# Designing a minibinder for a Streptomyces DUF1330 protein

How does a binder grip a surface built largely from small side chains? On the target, a DUF1330 domain-containing protein from Streptomyces, the site is a set of helices rich in alanine, with glycine, proline, leucine and a few charged residues among them. A 92-residue minibinder has to fit this nonpolar relief while accommodating those charges.

Target sequence: MAVTYLMLARLPEGGLDAFDAYEGAVLPLLAEYGGHLERRLRTLDDQVEAHLITFPTSEDLAAYRADPRRSAAAPLLESSGAAVELLAVRDV

Starting binder: SMEKELFKLLGDAMREINEKTPKVKKDDVAFYESAIKIYDNLAKKGKKAADEISPEFLEMLKQFIEAFKKYAKEAKKEAKKLKASGEGSSNQ

Computed backbone of the complex, before any changes:
């Protein structure tokens, strides 16, 4: 029923301010798609951030990712230089 | 630094706009036009402080202005569609 994702963002030196601005703008949108940020973690050296996110369905994730408000924020993500991976995961 | 402050202001402004535009109602032109004004003012501030900020930051602000102009244009287009559909009137 619910689907779980692990987002990994690798941050180059100097990218954190833009990345924080991006995440501050788009993470609140999760709830409008039934999404929930279960954990938000950053390595102590600030080089990697991880999100554990749930959605009711994979279609809700797709709608969140297609939201024009996220697209309008894309230049912040690009300026951060972050390399982002999104992995579908399950409990083991 | 001036870039750190501008990133924070940009992120805060974008978060506020996103919160006021739930799931981006396509007929909400006023929110997108307000965003254009906010980002234009930030771009002007950054341009006046050009010695204190990077060319990459100035380019990012231009990209935000262009993105919001695009979304305002699409919102106007969708607002016309919804009005015509909801009213059922012929356009003369």
């Amino acid at each position: 029923m619910a689907v779980t994702y692990l987002m990994l963002a690798r941050l180059p030196e100097g990218g954190l301010d833009a990345f924080d601005a991006y995440e501050g703008a788009v993470l609140p949108l999760l709830a409008e798609y039934g999404g929930h940020l279960e954990r938000r973690l950053r390595t102590l050296d600030d080089q990697v951030e991880a999100h554990l996110i749930t959605f009711p369905t994979s279609e809700d994730l797709a709608a969140y990712r297609a939201d024009p408000r996220r697209s309008a924020a894309a230049p912040l993500l690009e300026s951060s230089g972050a390399a982002v991976e999104l992995l579908a995961v399950r409990d083991v | 630094s001036m870039e750190k402050e501008l990133f924070k202001l940009l992120g805060d402004a974008m978060r506020e706009i996103n919160e006021k535009t739930p799931k981006v109602k396509k007929d909400d032109v006023a929110f997108y036009e307000s965003a254009i004004k906010i980002y234009d003012n930030l771009a002007k501030k950054g341009k006046k402080a050009a010695d204190e900020i990077s060319p990459e930051f100035l380019e990012m602000l231009k990209q935000f202005i262009e993105a919001f102009k695009k979304y305002a244009k699409e919102a106007k287009k969708e607002a016309k569609k919804l009005k015509a559909s909801g009213e059922g009137s012929s356009n003369q």

All structures and binding outcomes here are predicted by computation, and none is measured.

At the start, binder helix 1 runs from target Asp17 to Glu32 and also reaches Arg69 and Leu76, while binder helix 3 covers the target from Ser71 to Ser79. Each round makes one or more swaps in the parent sequence, the best binder so far.

## 1. Y71N

Y71N is predicted to weaken binding. Binder Tyr71, in helix 3, lies against target Ser71 and Ala72, whereas the asparagine variant cannot be placed reliably. A short polar amide probably cannot replace the ring's broad surface. The parent sequence stays.

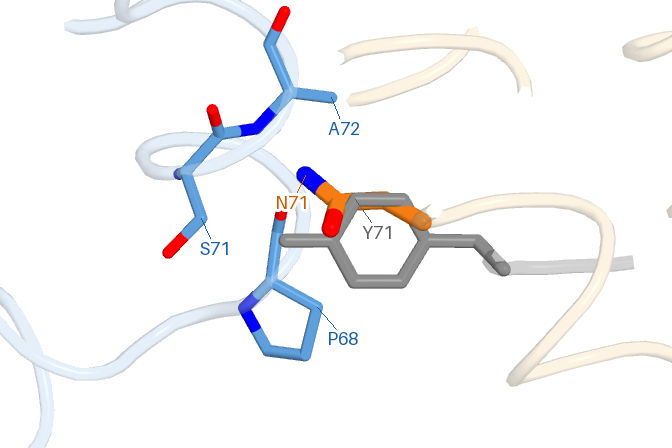
Y71N overlaid on the earlier pose near target Pro68, Ser71 and Ala72, with the old side chain gray, the new orange and target residues blue. Throughout, dashed lines are the polar contacts of just the one model drawn; only those that persist from model to model count as bonds in the text.

## 2. F7Y/F64V/Y71W

With F7Y/F64V/Y71W, the modelled interface improves. In binder helix 1, Tyr7 keeps phenylalanine's contacts with target Asp17, Ala18 and Leu76 and adds a hydrogen bond to Ser79. In helix 3, the smaller Val64 retains target Pro75 but gives up Ala73 and Leu76, while binder Trp71 covers target Ser71 and Ala72 as tyrosine does. No single swap can take the credit, and all three enter the parent sequence.

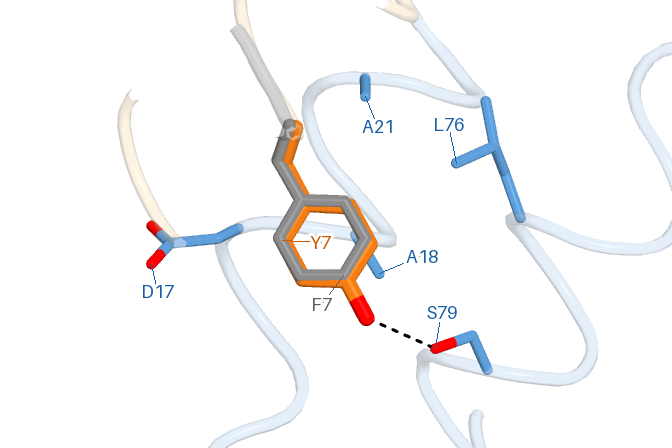
F7Y beside target Asp17, Ala18, Ala21, Leu76 and Ser79.

## 3. R15K

R15K comes out ahead in the prediction. Both side chains reach from helix 1 to target Gly24 and Pro28, so the local contacts do not explain the gain. Elsewhere, binder Glu19, Ala67 and Trp71 pick up target Pro28, Ala72 and Arg69, respectively. Binder Lys23 leaves target Glu32, and binder Val24 and Phe31 leave target Arg69. The slimmer lysine may let the helices seat differently, and it is carried forward.

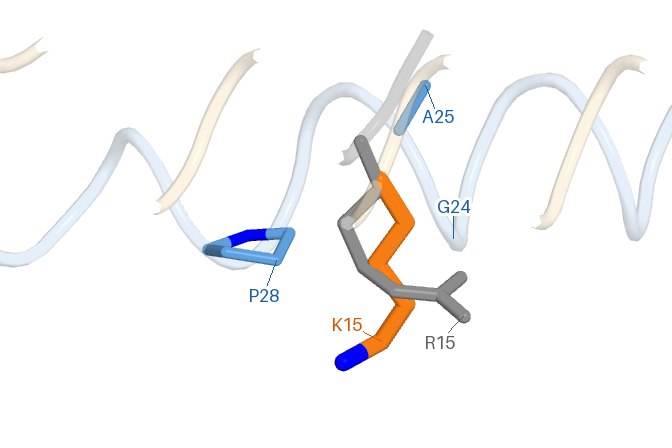
R15K with target Gly24, Ala25 and Pro28.

## 4. K4R/Y7R/P22Q

The K4R/Y7R/P22Q variant is far less likely to bind, by the model, and is dropped. In the parent's helix 1, Lys4 forms a salt bridge with target Asp17, Tyr7 lies across target Asp17, Ala18 and Leu76, and Pro22 meets target Glu32. The variant has no dependable placement. Trading an aromatic ring for a charge is a plausible cause, but this round cannot separate the swaps.

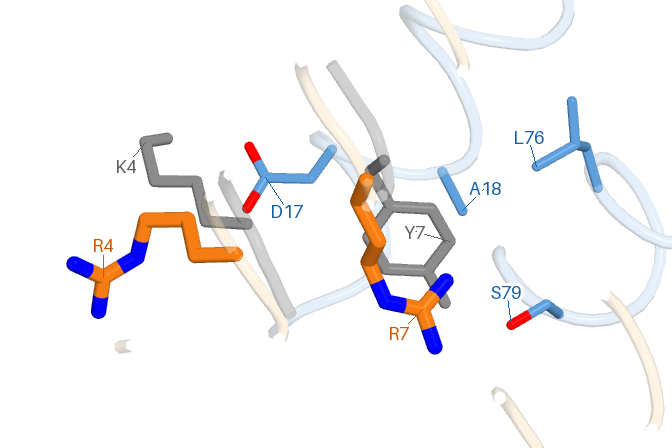
Y7R and K4R overlaid on the earlier pose, with target Asp17, Ala18, Leu76 and Ser79.

## 5. P22E/K23Y/Q63S

P22E/K23Y/Q63S is predicted to be strongly deleterious. Beforehand, binder Pro22 rests against target Glu32, binder Lys23 has no consistent partner, and binder Gln63 grazes target Pro75. Afterwards, the binding geometry is uncertain. The new glutamate might repel target Glu32, though the other swaps could also contribute. None is kept.

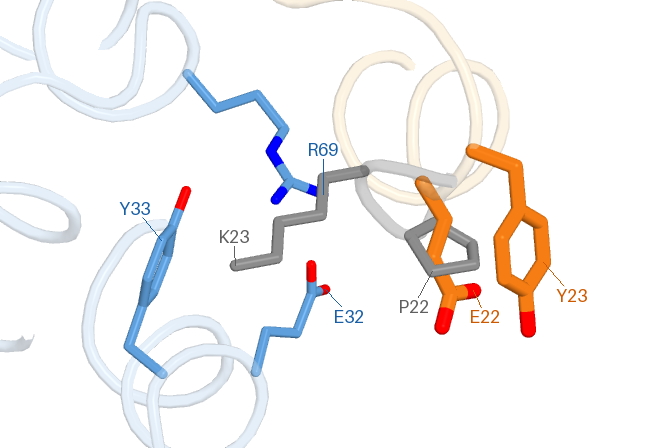
P22E and K23Y near target Glu32, Tyr33 and Arg69.

## 6. K4Y/G11E/K23W

Under K4Y/G11E/K23W, the modelled interface deteriorates sharply, leaving no trustworthy arrangement of the complex. Tyrosine cannot reproduce binder Lys4's salt bridge to target Asp17. Binder Gly11 just brushes target Ala21, where a glutamate may be crowded, and tryptophan adds bulk at the largely unengaged binder position 23. The blame cannot be divided among these helix 1 swaps, and the parent sequence stands.

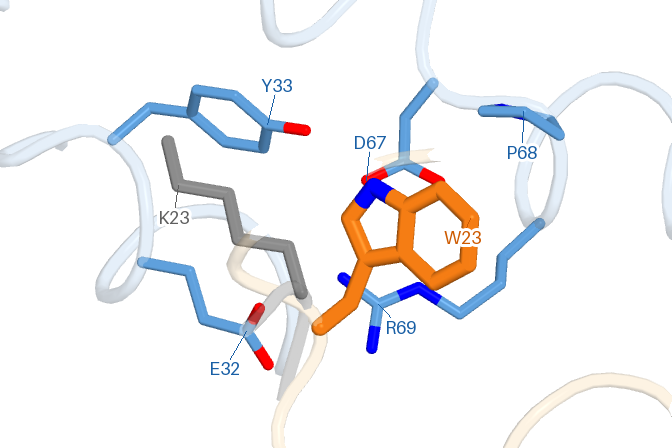
K23W with target Glu32, Tyr33, Asp67, Pro68 and Arg69.

## 7. K15A

K15A comes out behind in the prediction. Binder Lys15 lies against target Gly24 and Pro28, whereas alanine only skims Gly24 and Ala25. The contacts gained in round 3 also disappear. Because glycine has no side chain, the binder probably has to supply the reach here. Lysine seems to do so better than either short alanine or bulkier arginine, and it stays.

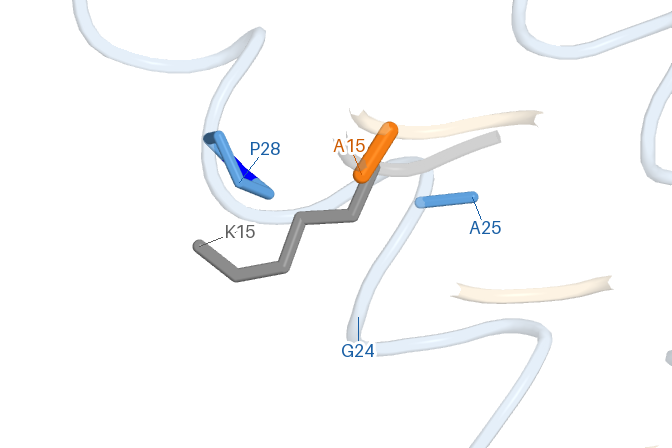
K15A opposite target Gly24, Ala25 and Pro28.

## 8. Q63N

The swap Q63N is predicted to be deleterious and is set aside. On helix 3, Gln63 makes glancing contact with target Pro75, while asparagine, one methylene shorter, makes no lasting contact. Binder Ala67 also loses target Ala72. Reach may matter even at this margin, although so faint a contact is thin evidence.

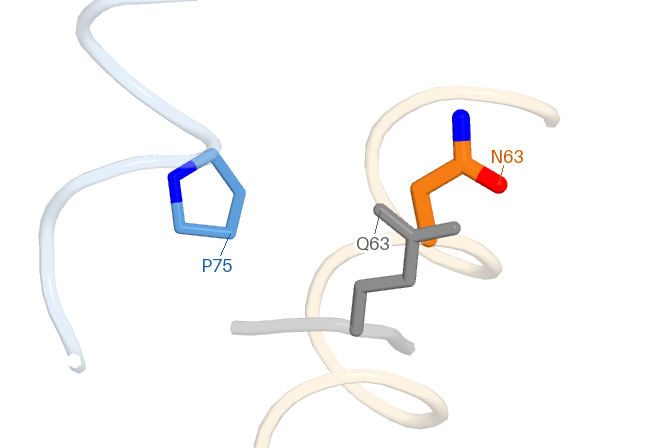
Q63N beside target Pro75.

## 9. A67L

A67L makes the design less likely to bind, by the model. In helix 3, Ala67 sits against target Ala72, but leucine meets Pro75 instead. Binder Trp71 shifts from target Arg69 to Ser71 and Ala72, and the distant binder Lys4 loses its salt bridge to target Asp17. The extra bulk appears to reseat the binder, and alanine is retained.

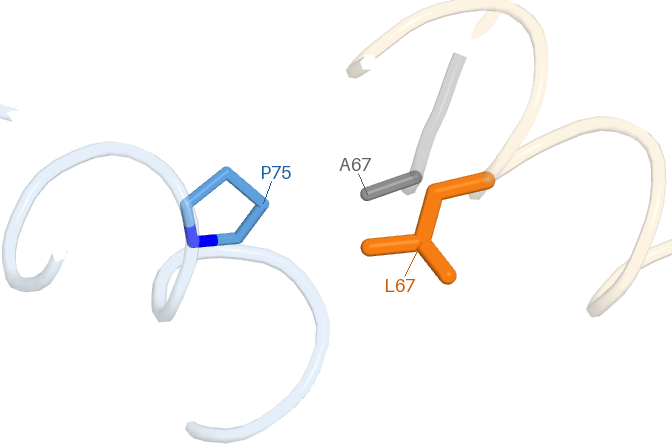
A67L near target Pro75, with the old binder overlaid on the new pose.

## 10. K23Y

On its own, K23Y is predicted to weaken binding. Neither residue holds a persistent target contact from this end of helix 1, so the contacts offer no explanation. The loss is smaller than in round 5, suggesting that P22E, Q63S or both add to the damage there. The parent sequence keeps Lys23.

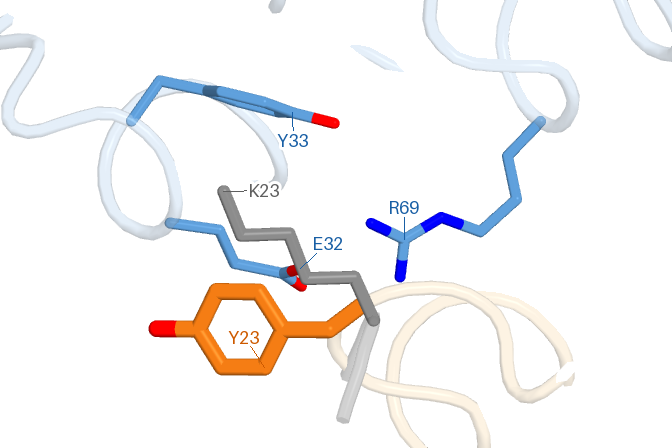
K23Y with target Glu32, Tyr33 and Arg69.

## 11. K4S/K23M/V64K

K4S/K23M/V64K falls far behind in the prediction and is discarded. The model finds no convincing way to dock it. Serine removes the charge that pairs with target Asp17, and methionine replaces the mostly free binder Lys23. Binder Val64, which in the current parent touches target Pro75 and Leu76, becomes a charged residue facing nonpolar ones. Both the lost ion pair and this mismatch could be costly.

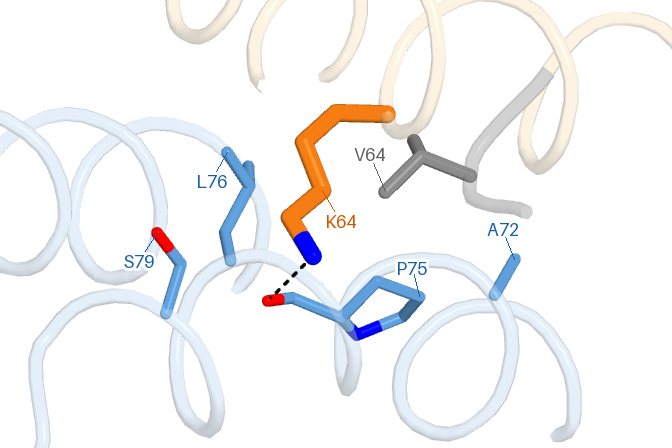
V64K facing target Ala72, Pro75, Leu76 and Ser79.

## 12. M60L

The modelled interface deteriorates with M60L. From helix 3, Met60 contacts target Pro75, and leucine extends this to Leu76 and Ser79. However, binder Glu19, Ala67 and Trp71 lose their round 3 contacts. A branched side chain may gain local packing at the expense of the overall fit, and the more flexible methionine remains.

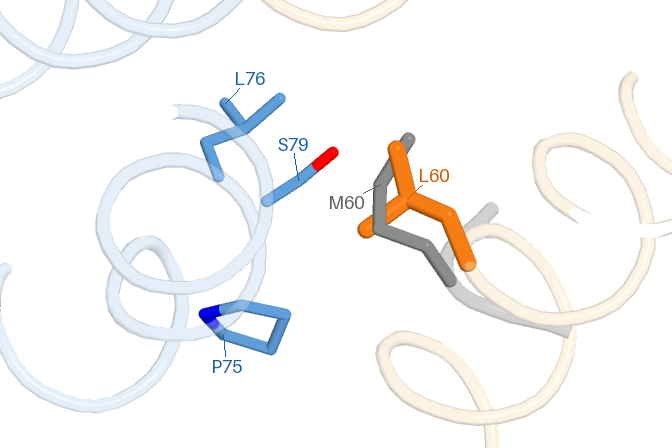
M60L against target Pro75, Leu76 and Ser79.

## 13. K4H

By the model, K4H leaves the design less likely to bind. Binder His4 still touches target Asp17, but a hydrogen bond replaces the salt bridge, and the round 3 gains are lost again. Histidine is shorter and mostly uncharged at neutral pH, which probably makes it a poorer partner for a carboxylate. Lysine stays.

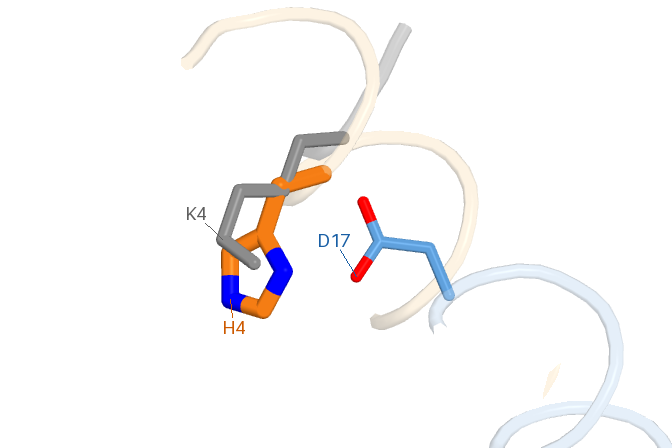
K4H next to target Asp17.

## 14. Y7R

Y7R alone is predicted to weaken binding greatly and is rejected. Binder Tyr7 covers target Asp17, Ala18 and Leu76 and hydrogen-bonds to Ser79, while the arginine variant has no well-defined placement. Despite the nearby aspartate, this patch seems to prefer an aromatic face to a positive charge. This swap could be enough to account for round 4.

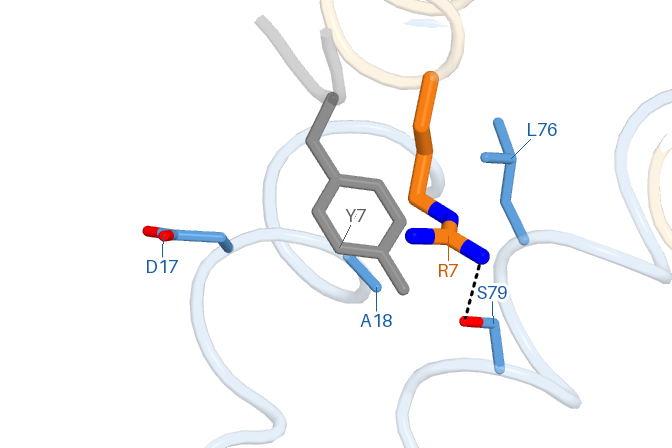
Y7R among target Asp17, Ala18, Leu76 and Ser79.

## 15. Y7N/M14I/N18L

Together, Y7N/M14I/N18L are predicted to be highly deleterious, and the new contacts cannot be assigned. Helix 1 loses the Tyr7 ring along with Met14, which spans target Ala25 and Leu76. It also loses the Asn18 amide, whose hydrogen bond to the backbone of target Ala25 a leucine side chain cannot make. Any of these may matter, and the parent sequence is unchanged.

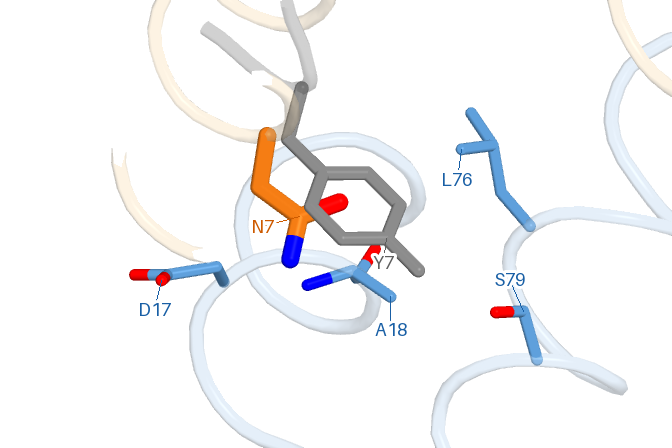
Y7N overlaid on the earlier pose, with target Asp17, Ala18, Leu76 and Ser79.

## 16. Y7H/K15S/T21V

The prediction puts Y7H/K15S/T21V far behind, with no reliable bound structure. Histidine offers target Ala18 and Leu76 a smaller, more polar ring, and serine probably lacks lysine's reach to target Pro28. Binder Thr21 has only a marginal contact with target Arg69 to lose. These helix 1 effects remain entangled, and no swap is adopted.

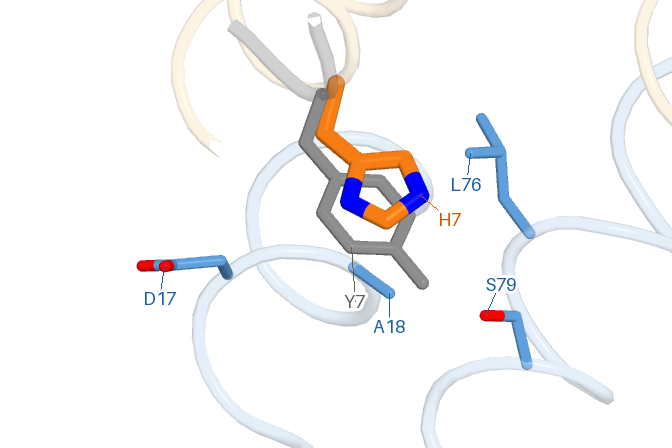
Y7H near target Asp17, Ala18, Leu76 and Ser79.

## 17. E19R

With E19R, the modelled interface deteriorates. Glu19 in binder helix 1 leans on target Pro28, while arginine finds no regular partner, and binder Tyr7 loses its hydrogen bond to target Ser79. Proline is uncharged, so the cost may reflect lost packing or an indirect effect of reversing the charge. Glutamate is kept.

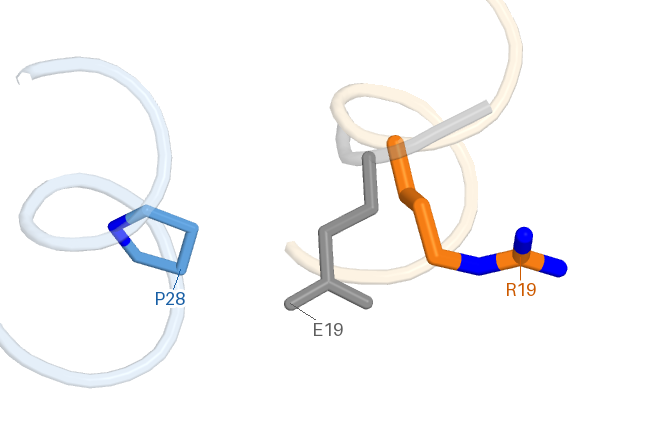
E19R beside target Pro28.

## 18. F68M

F68M is predicted to strengthen binding greatly and joins the parent sequence. From helix 3, Phe68 contacts only target Ala72, whereas methionine reaches Arg69, Ala72 and Ala73. A flexible chain plausibly follows this surface better than a rigid ring. Binder Lys15 gains a backbone-to-backbone hydrogen bond with target Gly24, and binder Asn18 trades packing against target Arg69 for Pro28. The hydrogen bond from binder Tyr7 to target Ser79 disappears, so it seems dispensable.

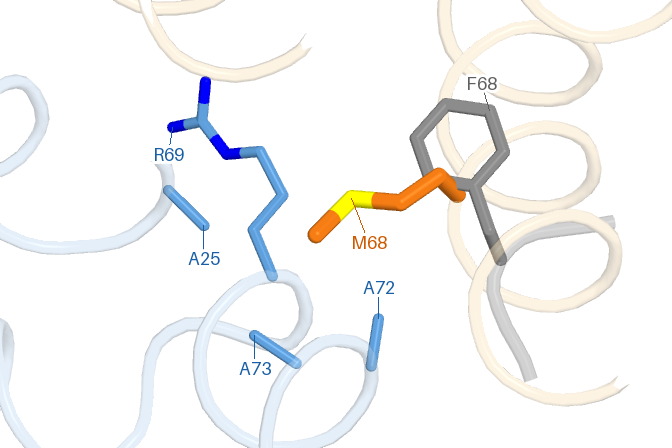
F68M with target Ala25, Arg69, Ala72 and Ala73.

## What the predictions favor

The best design carries F7Y/R15K/F64V/F68M/Y71W and comes out far ahead of the start in the prediction, with a confidently modelled interface.

Final binder: SMEKELYKLLGDAMKEINEKTPKVKKDDVAFYESAIKIYDNLAKKGKKAADEISPEFLEMLKQVIEAMKKWAKEAKKEAKKLKASGEGSSNQ

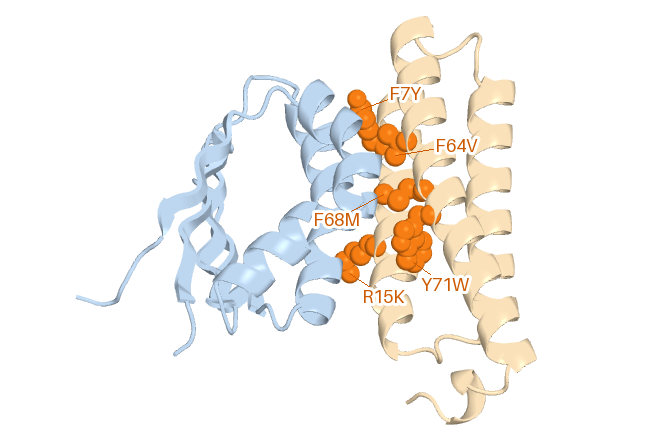
The final complex, with the target pale blue, the binder pale orange and side chains that differ from the start as orange spheres.

On binder helix 1, the predictions favor a lysine at position 4 to pair with target Asp17, an aromatic tyrosine at 7 over target Ala18 and Leu76, and a lysine at 15 against target Gly24. Glutamate at 19 suits target Pro28 better than arginine. Binder Leu10 and Met14 supply nonpolar contact and Asn18 hydrogen-bonds to the target backbone, although none of these three is tested alone.

On binder helix 3, they favor nonpolar side chains of fitting size along the target stretch from Pro68 to Leu76: flexible methionines at 60 and especially 68, a small alanine at 67, and a large aromatic at 71. Valine at 64 is supported only in combination, and glutamine at 63 outperforms the shorter asparagine.

The changes to avoid, by the model, are arginine at binder position 7, loss of the salt bridge at 4, short side chains at 15 or 71, and leucine at 60 or 67. Added local contact appears to help only when both helices remain well seated on the target.